Mutations at the interface between a minibinder and a bacterial aldolase

The target is a bifunctional 4-hydroxy-2-oxoglutarate aldolase/2-dehydro-3-deoxy-phosphogluconate aldolase from Actinomycetes. The site is a largely helical surface near the C-terminus of the sequence shown, met by helices 1 and 3 of a 63-residue minibinder.

Target sequence: MSAEEHVRAGRLVAIIRVPRLTPDDAIALTEVLVDSGVRALEFTLTSRGALAAVAAAVATAKDRATVGAGTVLAEDDVRAAADAGAQFVVSPNVSPPVIRRAEELGLLALPGAYTPTEILTAVDSGARLVKLFPAQPAGVTYLRALLGPLPDVGFVPTGGVGLADVPGFLEAGAVAVALGSSLVKSTGDLDGLRLRARGAVQAACRSGDAH

Starting binder: PYYPLDEMTVEELVRLAEQSSAAELKDMRKSTTDKDILEFLAAMYVERRRQDGEPGTAASFYA

The predicted pose of the binder on its target:
Amino acid sequence: MSAEEHVRAGRLVAIIRVPRLTPDDAIALTEVLVDSGVRALEFTLTSRGALAAVAAAVATAKDRATVGAGTVLAEDDVRAAADAGAQFVVSPNVSPPVIRRAEELGLLALPGAYTPTEILTAVDSGARLVKLFPAQPAGVTYLRALLGPLPDVGFVPTGGVGLADVPGFLEAGAVAVALGSSLVKSTGDLDGLRLRARGAVQAACRSGDAH
Amino acid sequence: PYYPLDEMTVEELVRLAEQSSAAELKDMRKSTTDKDILEFLAAMYVERRRQDGEPGTAASFYA
Repeated sequence: MSAEEHVRAGRLVAIIRVPRLTPDDAIALTEVLVDSGVRALEFTLTSRGALAAVAAAVATAKDRATVGAGTVLAEDDVRAAADAGAQFVVSPNVSPPVIRRAEELGLLALPGAYTPTEILTAVDSGARLVKLFPAQPAGVTYLRALLGPLPDVGFVPTGGVGLADVPGFLEAGAVAVALGSSLVKSTGDLDGLRLRARGAVQAACRSGDAH
Repeated sequence: PYYPLDEMTVEELVRLAEQSSAAELKDMRKSTTDKDILEFLAAMYVERRRQDGEPGTAASFYA
């Protein structure tokens, strides 16, 4: 299953942005998130040890989830992420060279964009999904406004999104929702993480999928 | 009504929430001060309201 298929199926991206990650931290976080039903994990390159964490998470997740690198700002970051085994790369901005390099290496690019011009620049550069960033405070209302003229763009609202915001963004037409500190608060709170992840996954359920 | 939420496992909390109405989920706020449990309940409340055709927000859960 491709990275894009995992993102669309799980409807969530977990963003792991913590000061430092060991491979053991990455394994533990990945097991909890994947066991809870999260299918896309993004490790930000701002974390010390992020590339080794990506490699450990890839080995742990296997086919159950896709693993990517976040805060990818340069082509060399894309190369480093690919070498670590990342299957997608995320940027806070639209950088056509970064998007094209990701495409060349077979990685899904998730550029962050806010305005219609930035969004269309990302799509024209080859992006298949666009992180709507920051998603708050404009919220669901802005996403709906964008989908009027841009109904075929696959948005992933990111930034300031809480667990309880997930249903509204998905109902408004988001492909998936990205959750950072509202979901992953630290490496040392795995019980809390499990509860929050189960809540997020339930909030992301499609109509008719409830038990 | 008393809910021993702080003593429940994650699986027990998920099962309880799956079996509960939006009104019951909101009432469970009274049984805990645990921030993770409250955030979980708020998310379940909003999703249950959506399923019921009566969209709500996290703010309405806490109101």

Residues numbered above 63 belong to the target, and all others named here to the binder. The site mixes nonpolar L163, P167, L195 and G199 with charged E171, R196 and R198. All structures and binding outcomes here are computed, not measured. Each variant is built on the best design so far, and its mutations are kept only where stated.

1. F40Y/M44V alters two helix 3 residues, F40 lying against L195 and G199, and M44 against G199 and Q202. Predicted binding is greatly reduced. Y40 keeps its contacts and hydrogen-bonds to Q202, while binder E18 loses its bond to that residue and V44 reaches only Q202. The added hydroxyl may suit this mostly nonpolar spot poorly, though neither mutation is isolated.

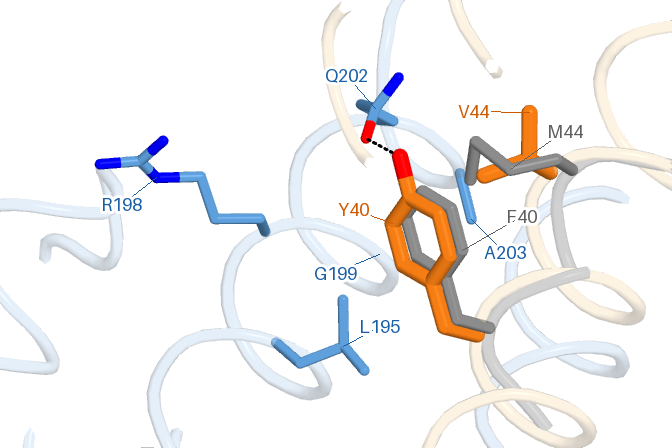
F40Y/M44V beside L195, G199 and Q202, with old side chains gray, new ones orange and target residues blue. In every panel, a dashed line is a polar contact in that particular model; the text follows the consensus of the predictions, so the two can differ.

2. In V14T/E18G/A42V/V46N, the original V14 rests on R198, E18 hydrogen-bonds to Q202, A42 grazes A164 and V46 meets P167. The set is predicted to weaken binding sharply. No reliable bound arrangement emerges, perhaps because two nonpolar contacts turn polar and glycine loosens helix 1.

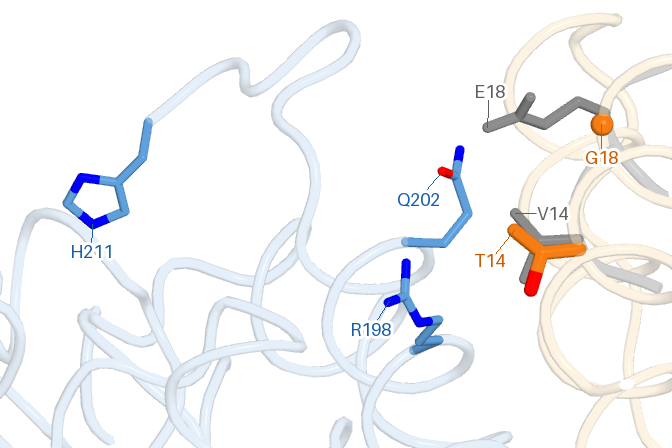
V14T/E18G with target R198 and Q202.

3. L13Q/E18V/I37W/R50S replaces L13, which lies on L195, I37, which brushes it, and the hydrogen-bond partners of Q202 (E18) and S207 (R50). Predicted binding falls steeply, and the binder cannot be placed with confidence. A polar amide and a bulky indole may both fit badly around L195.

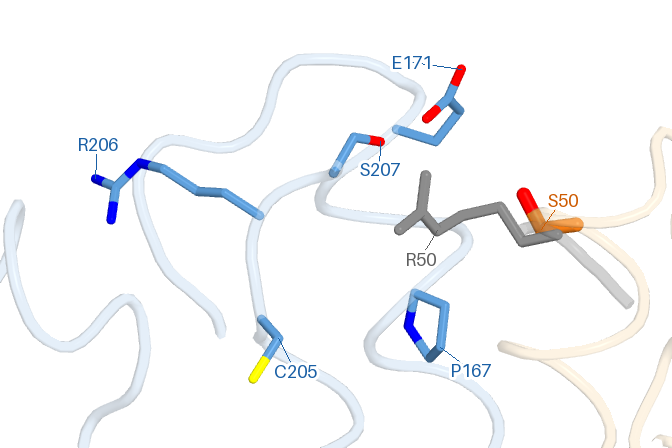
R50S, with the variant laid onto the earlier design's pose, near target P167, E171 and S207.

4. F40Y/Q51N changes the ring over L195 and G199 and a glutamine that just reaches A210. This pair is predicted to weaken binding greatly, leaving no dependable model of the complex. Suspicion falls on the tyrosine shared with variant 1.

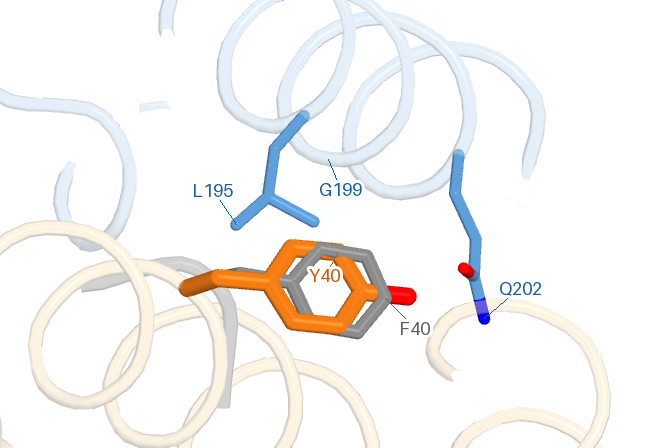
F40Y with target L195, G199 and Q202.

5. E11L/E18N/A43N/E47S involves the E11 salt bridge to R198, the E18 bond to Q202, and the contacts of A43 with L163 and E47 with A203. Predicted binding is much reduced, and the binder's position is uncertain. Losing the salt bridge and pressing an amide against L163 are both plausible costs.

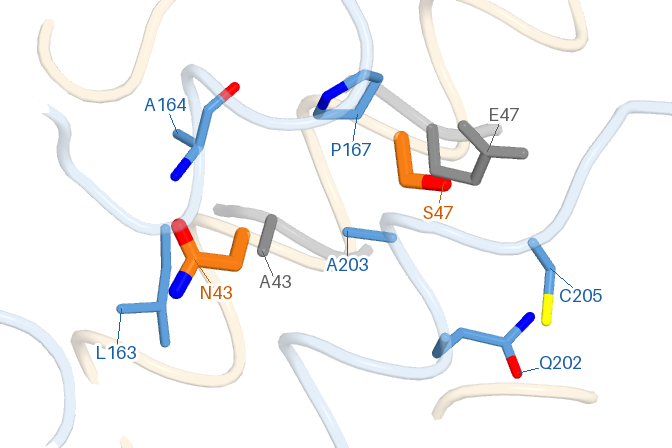
A43N/E47S near target L163, Q202 and A203.

6. T33K/E39A/F40Y/R48N combines the mutation over L195 and G199 with peripheral ones: E39 skims S182, K185 and R196, while T33 and R48 have no lasting target contact. The result is a large loss of predicted binding, without a trustworthy pose. Y40 is again a likely contributor.

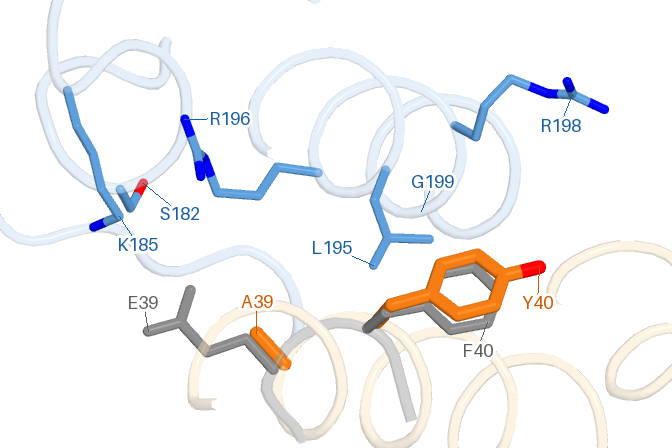
E39A/F40Y near target K185, L195, R196 and G199.

7. K35P/E47A replaces K35, which has no steady partner on the target, and E47, which leans on A203. Predicted binding drops markedly. A47 only grazes P167 and A203, binder R50 trades its S207 bond for contact with P167, and D36 no longer lies against R196. Proline may distort helix 3 beside D36, but its effect cannot be separated from the alanine's.

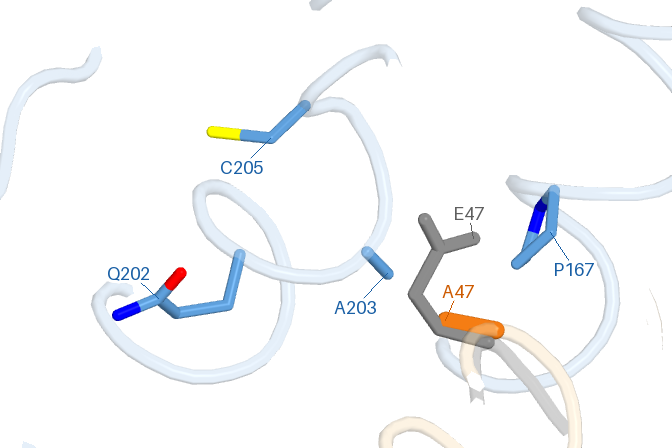
E47A with target P167, Q202 and A203.

8. F40I/A58F exchanges the ring on L195 and G199 for a branched side chain and enlarges a helix 4 residue bordering A164. Binding is predicted to be far weaker, and no clear pose is found. Isoleucine may cover the flat surface at G199 poorly, or F58 may crowd the interface.

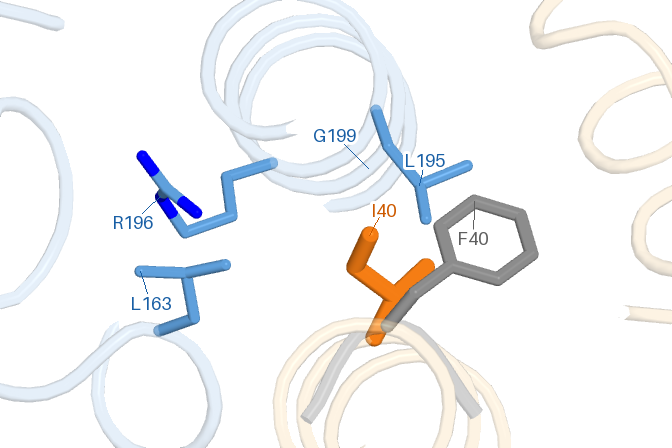
F40I among target L163, L195, R196 and G199.

9. E39D/M44V/Q51N/D52N shortens E39 (near S182, K185 and R196), M44 (on G199 and Q202) and Q51 (near A210), and neutralizes D52, which lacks a steady contact. Predicted binding is improved, and all four mutations are kept. N51 lies against S207 and hydrogen-bonds to it, V44 retains Q202, and D39 brushes L163. Binder E47 takes over the Q202 bond from E18, while R50 leaves S207 for P167 and G168. This end of helix 3 probably seats better, though no single mutation can be credited.

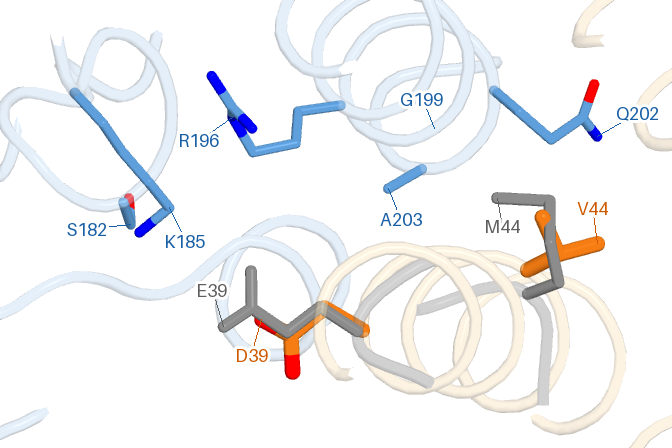
E39D/M44V near target K185, R196, G199 and Q202.

10. A63Q alters the binder's C-terminal residue, which makes no persistent contact with the target. The mutation is predicted to weaken binding. Q63 finds no partner either, so the contacts offer no explanation.

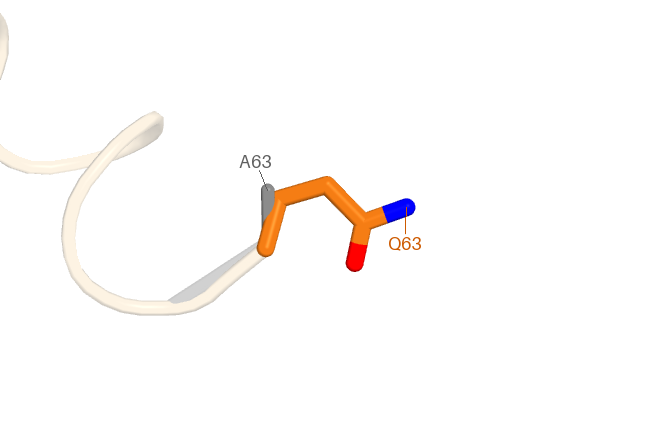
A63Q, with no target residue close enough to be drawn.

11. L13Y acts alone on the helix 1 leucine that meets L195. Predicted binding is severely reduced, and the binder has no well-defined placement. The larger, hydroxyl-bearing ring probably cannot fit where leucine does.

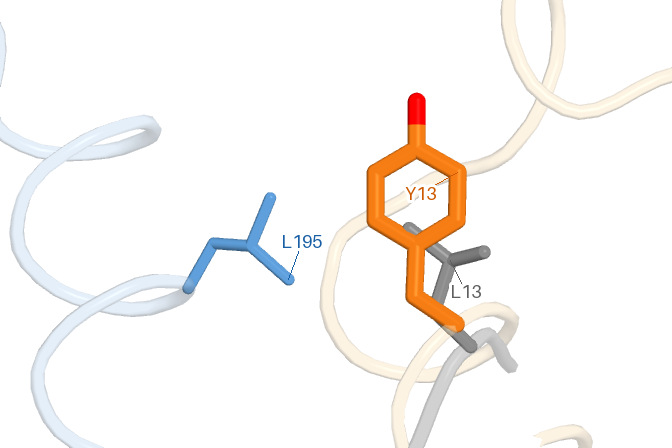
L13Y beside target L195.

12. A43L/R50K changes A43, which faces L163, and R50, which covers P167 and G168 and pairs with E171 close to the like-charged R144. Predicted binding suffers heavily, with no credible complex. Leucine may overfill the space at L163, and lysine offers less flat surface than arginine.

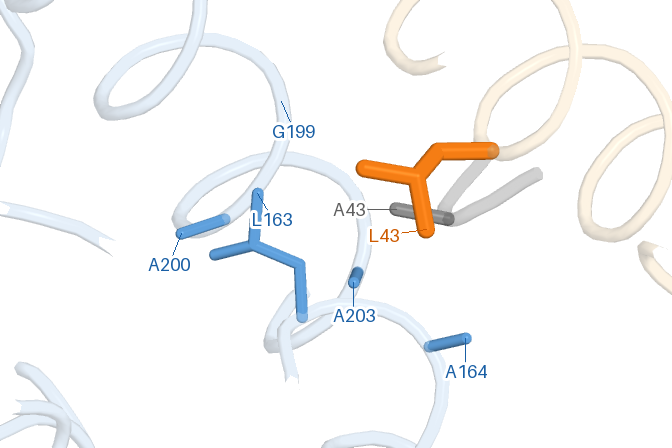
A43L among target L163, G199, A200 and A203.

13. D36Q/E47V removes two acids: D36 forms a salt bridge with R196 near the acidic D189, and E47 bonds to Q202 and touches A203. The pair is predicted to weaken binding substantially. Q36 hydrogen-bonds to D189 and R196, V47 meets P167 and A203, and E18 regains Q202, but V44 loses Q202 and R50 loses G168. Neutral bonds may not repay the lost salt bridge, and the branched valine may displace its neighbours.

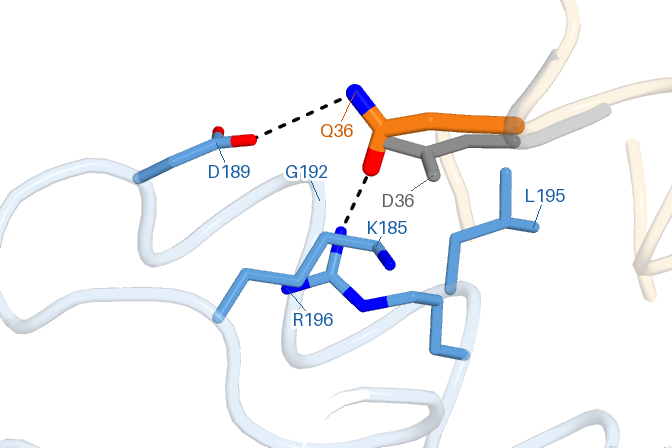
D36Q with target D189 and R196.

14. E11Q/V14Y/D39F/V46R replaces both partners of R198 (E11 and V14), along with D39 at the edge of L163 and V46 on P167. Predicted binding is greatly reduced. Y14 engages R194 and R198, F39 spreads over L163, R196, G199 and A200, and R46 pairs with E171. However, the binder shifts, Q11 disengages, and the contacts of F40 with G199, A43 with L163 and E47 with A203 disappear. The larger side chains seem to gain contacts at the expense of the original fit.

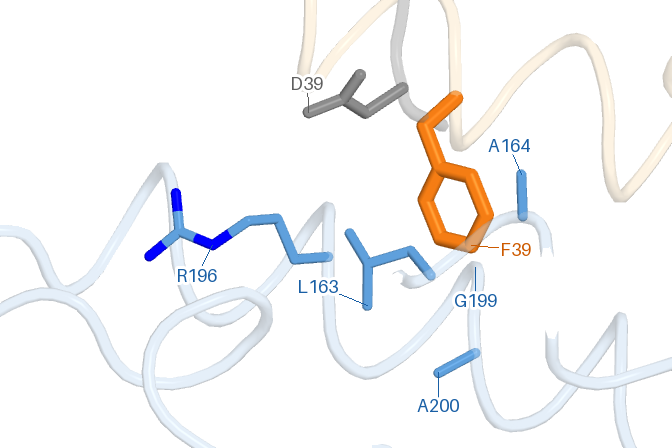
D39F among target L163, R196, G199 and A200.

15. E47G removes the side chain that bonds to Q202 and rests on A203. It is predicted to strengthen binding and is carried forward. G47 only skims P167 and A203, but binder N51 gains a hydrogen bond to the backbone of C205. Glycine may let the helix settle closer than serine, alanine or valine would, although those appeared only alongside other mutations.

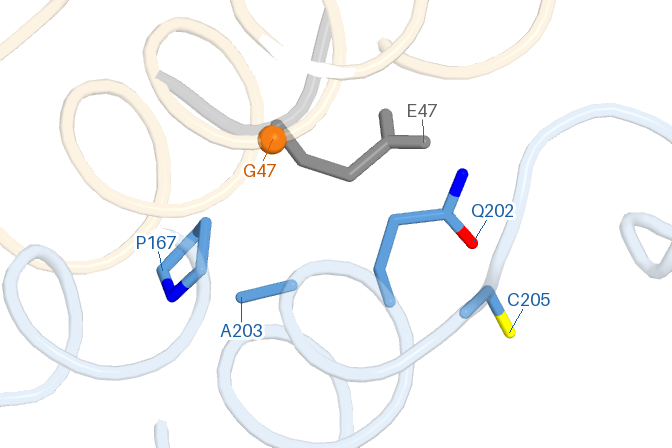
E47G near target P167, Q202, A203 and C205.

16. E11Q/A43G neutralizes the salt-bridge partner of R198 and removes the methyl group touching L163. A large reduction in predicted binding follows, and the pose becomes unreliable. Either loss could be responsible, since both contacts also vanish in variant 14.

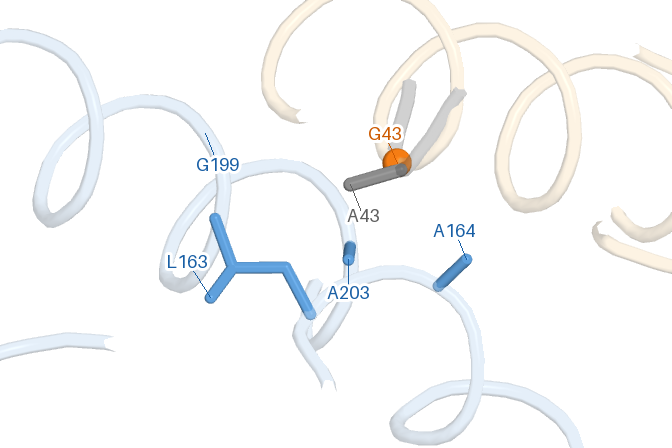
A43G with target L163, A164, G199 and A203.

17. R50F/G56A replaces the arginine lying on P167 and G168, paired with E171 and near R144, and a loop glycine without a steady target contact. Predicted binding improves, and both mutations are retained. F50 lies across P167, G168 and E171, while A56 remains unengaged. The ring plausibly suits this proline-glycine surface and avoids repulsion from R144, although A56 could also help by stiffening the loop.

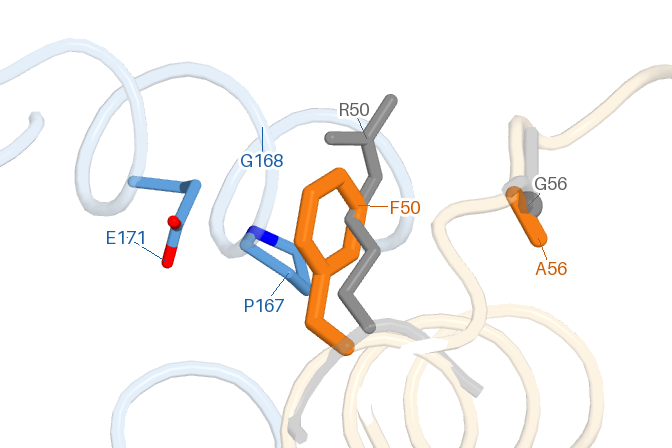
R50F/G56A with target P167, G168 and E171.

18. E18H/D39Y/F40Y/V44F alters E18 and D39, which lightly touch Q202 and L163 respectively, F40 on L195 and G199, and V44 on Q202. Together these are predicted to weaken binding greatly. No convincing pose remains, possibly because the added bulk crowds the target helix.

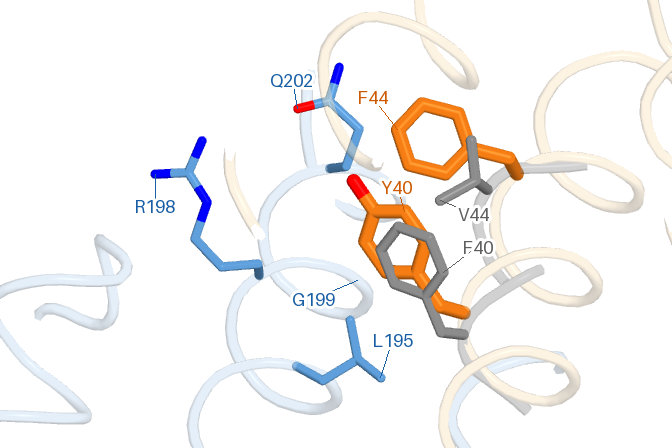
F40Y/V44F near target L195, R198, G199 and Q202.

The best design overall is variant 17, which carries E39D/M44V/E47G/R50F/Q51N/D52N/G56A. Its modelled interface is confident, and its predicted binding is far stronger than that of the starting binder.

Final binder: PYYPLDEMTVEELVRLAEQSSAAELKDMRKSTTDKDILDFLAAVYVGRRFNNGEPATAASFYA

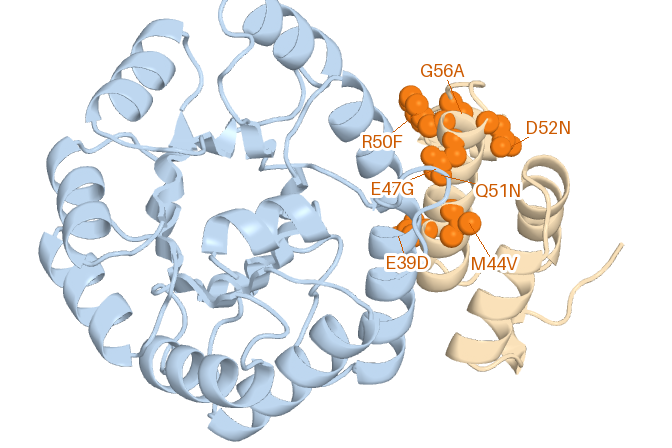
The whole final complex, with the target pale blue, the binder pale orange and side chains that differ from the start as orange spheres.

The predictions favor a closely fitted nonpolar centre: binder V10 and L13 against target L195, F40 over L195 and G199, a small A43 against L163, V44 on Q202 and V46 on P167. Acidic E11 and D36 flank it, pairing with R198 and R196, while V14 also rests on R198. Support for most of these comes from combined mutations. Further along helix 3, the favored residues are glycine at 47, phenylalanine at 50 over P167 and G168, and asparagine at 51, bonding to S207 and the backbone of C205.

The predictions disfavor tyrosine at 13 and, less directly, tyrosine or isoleucine at 40, a change of size at 43, loss of the acids at 11 and 36, and proline at 35. On this surface, they favor a close fit of the helices over extra contacts from bulky side chains that displace the binder.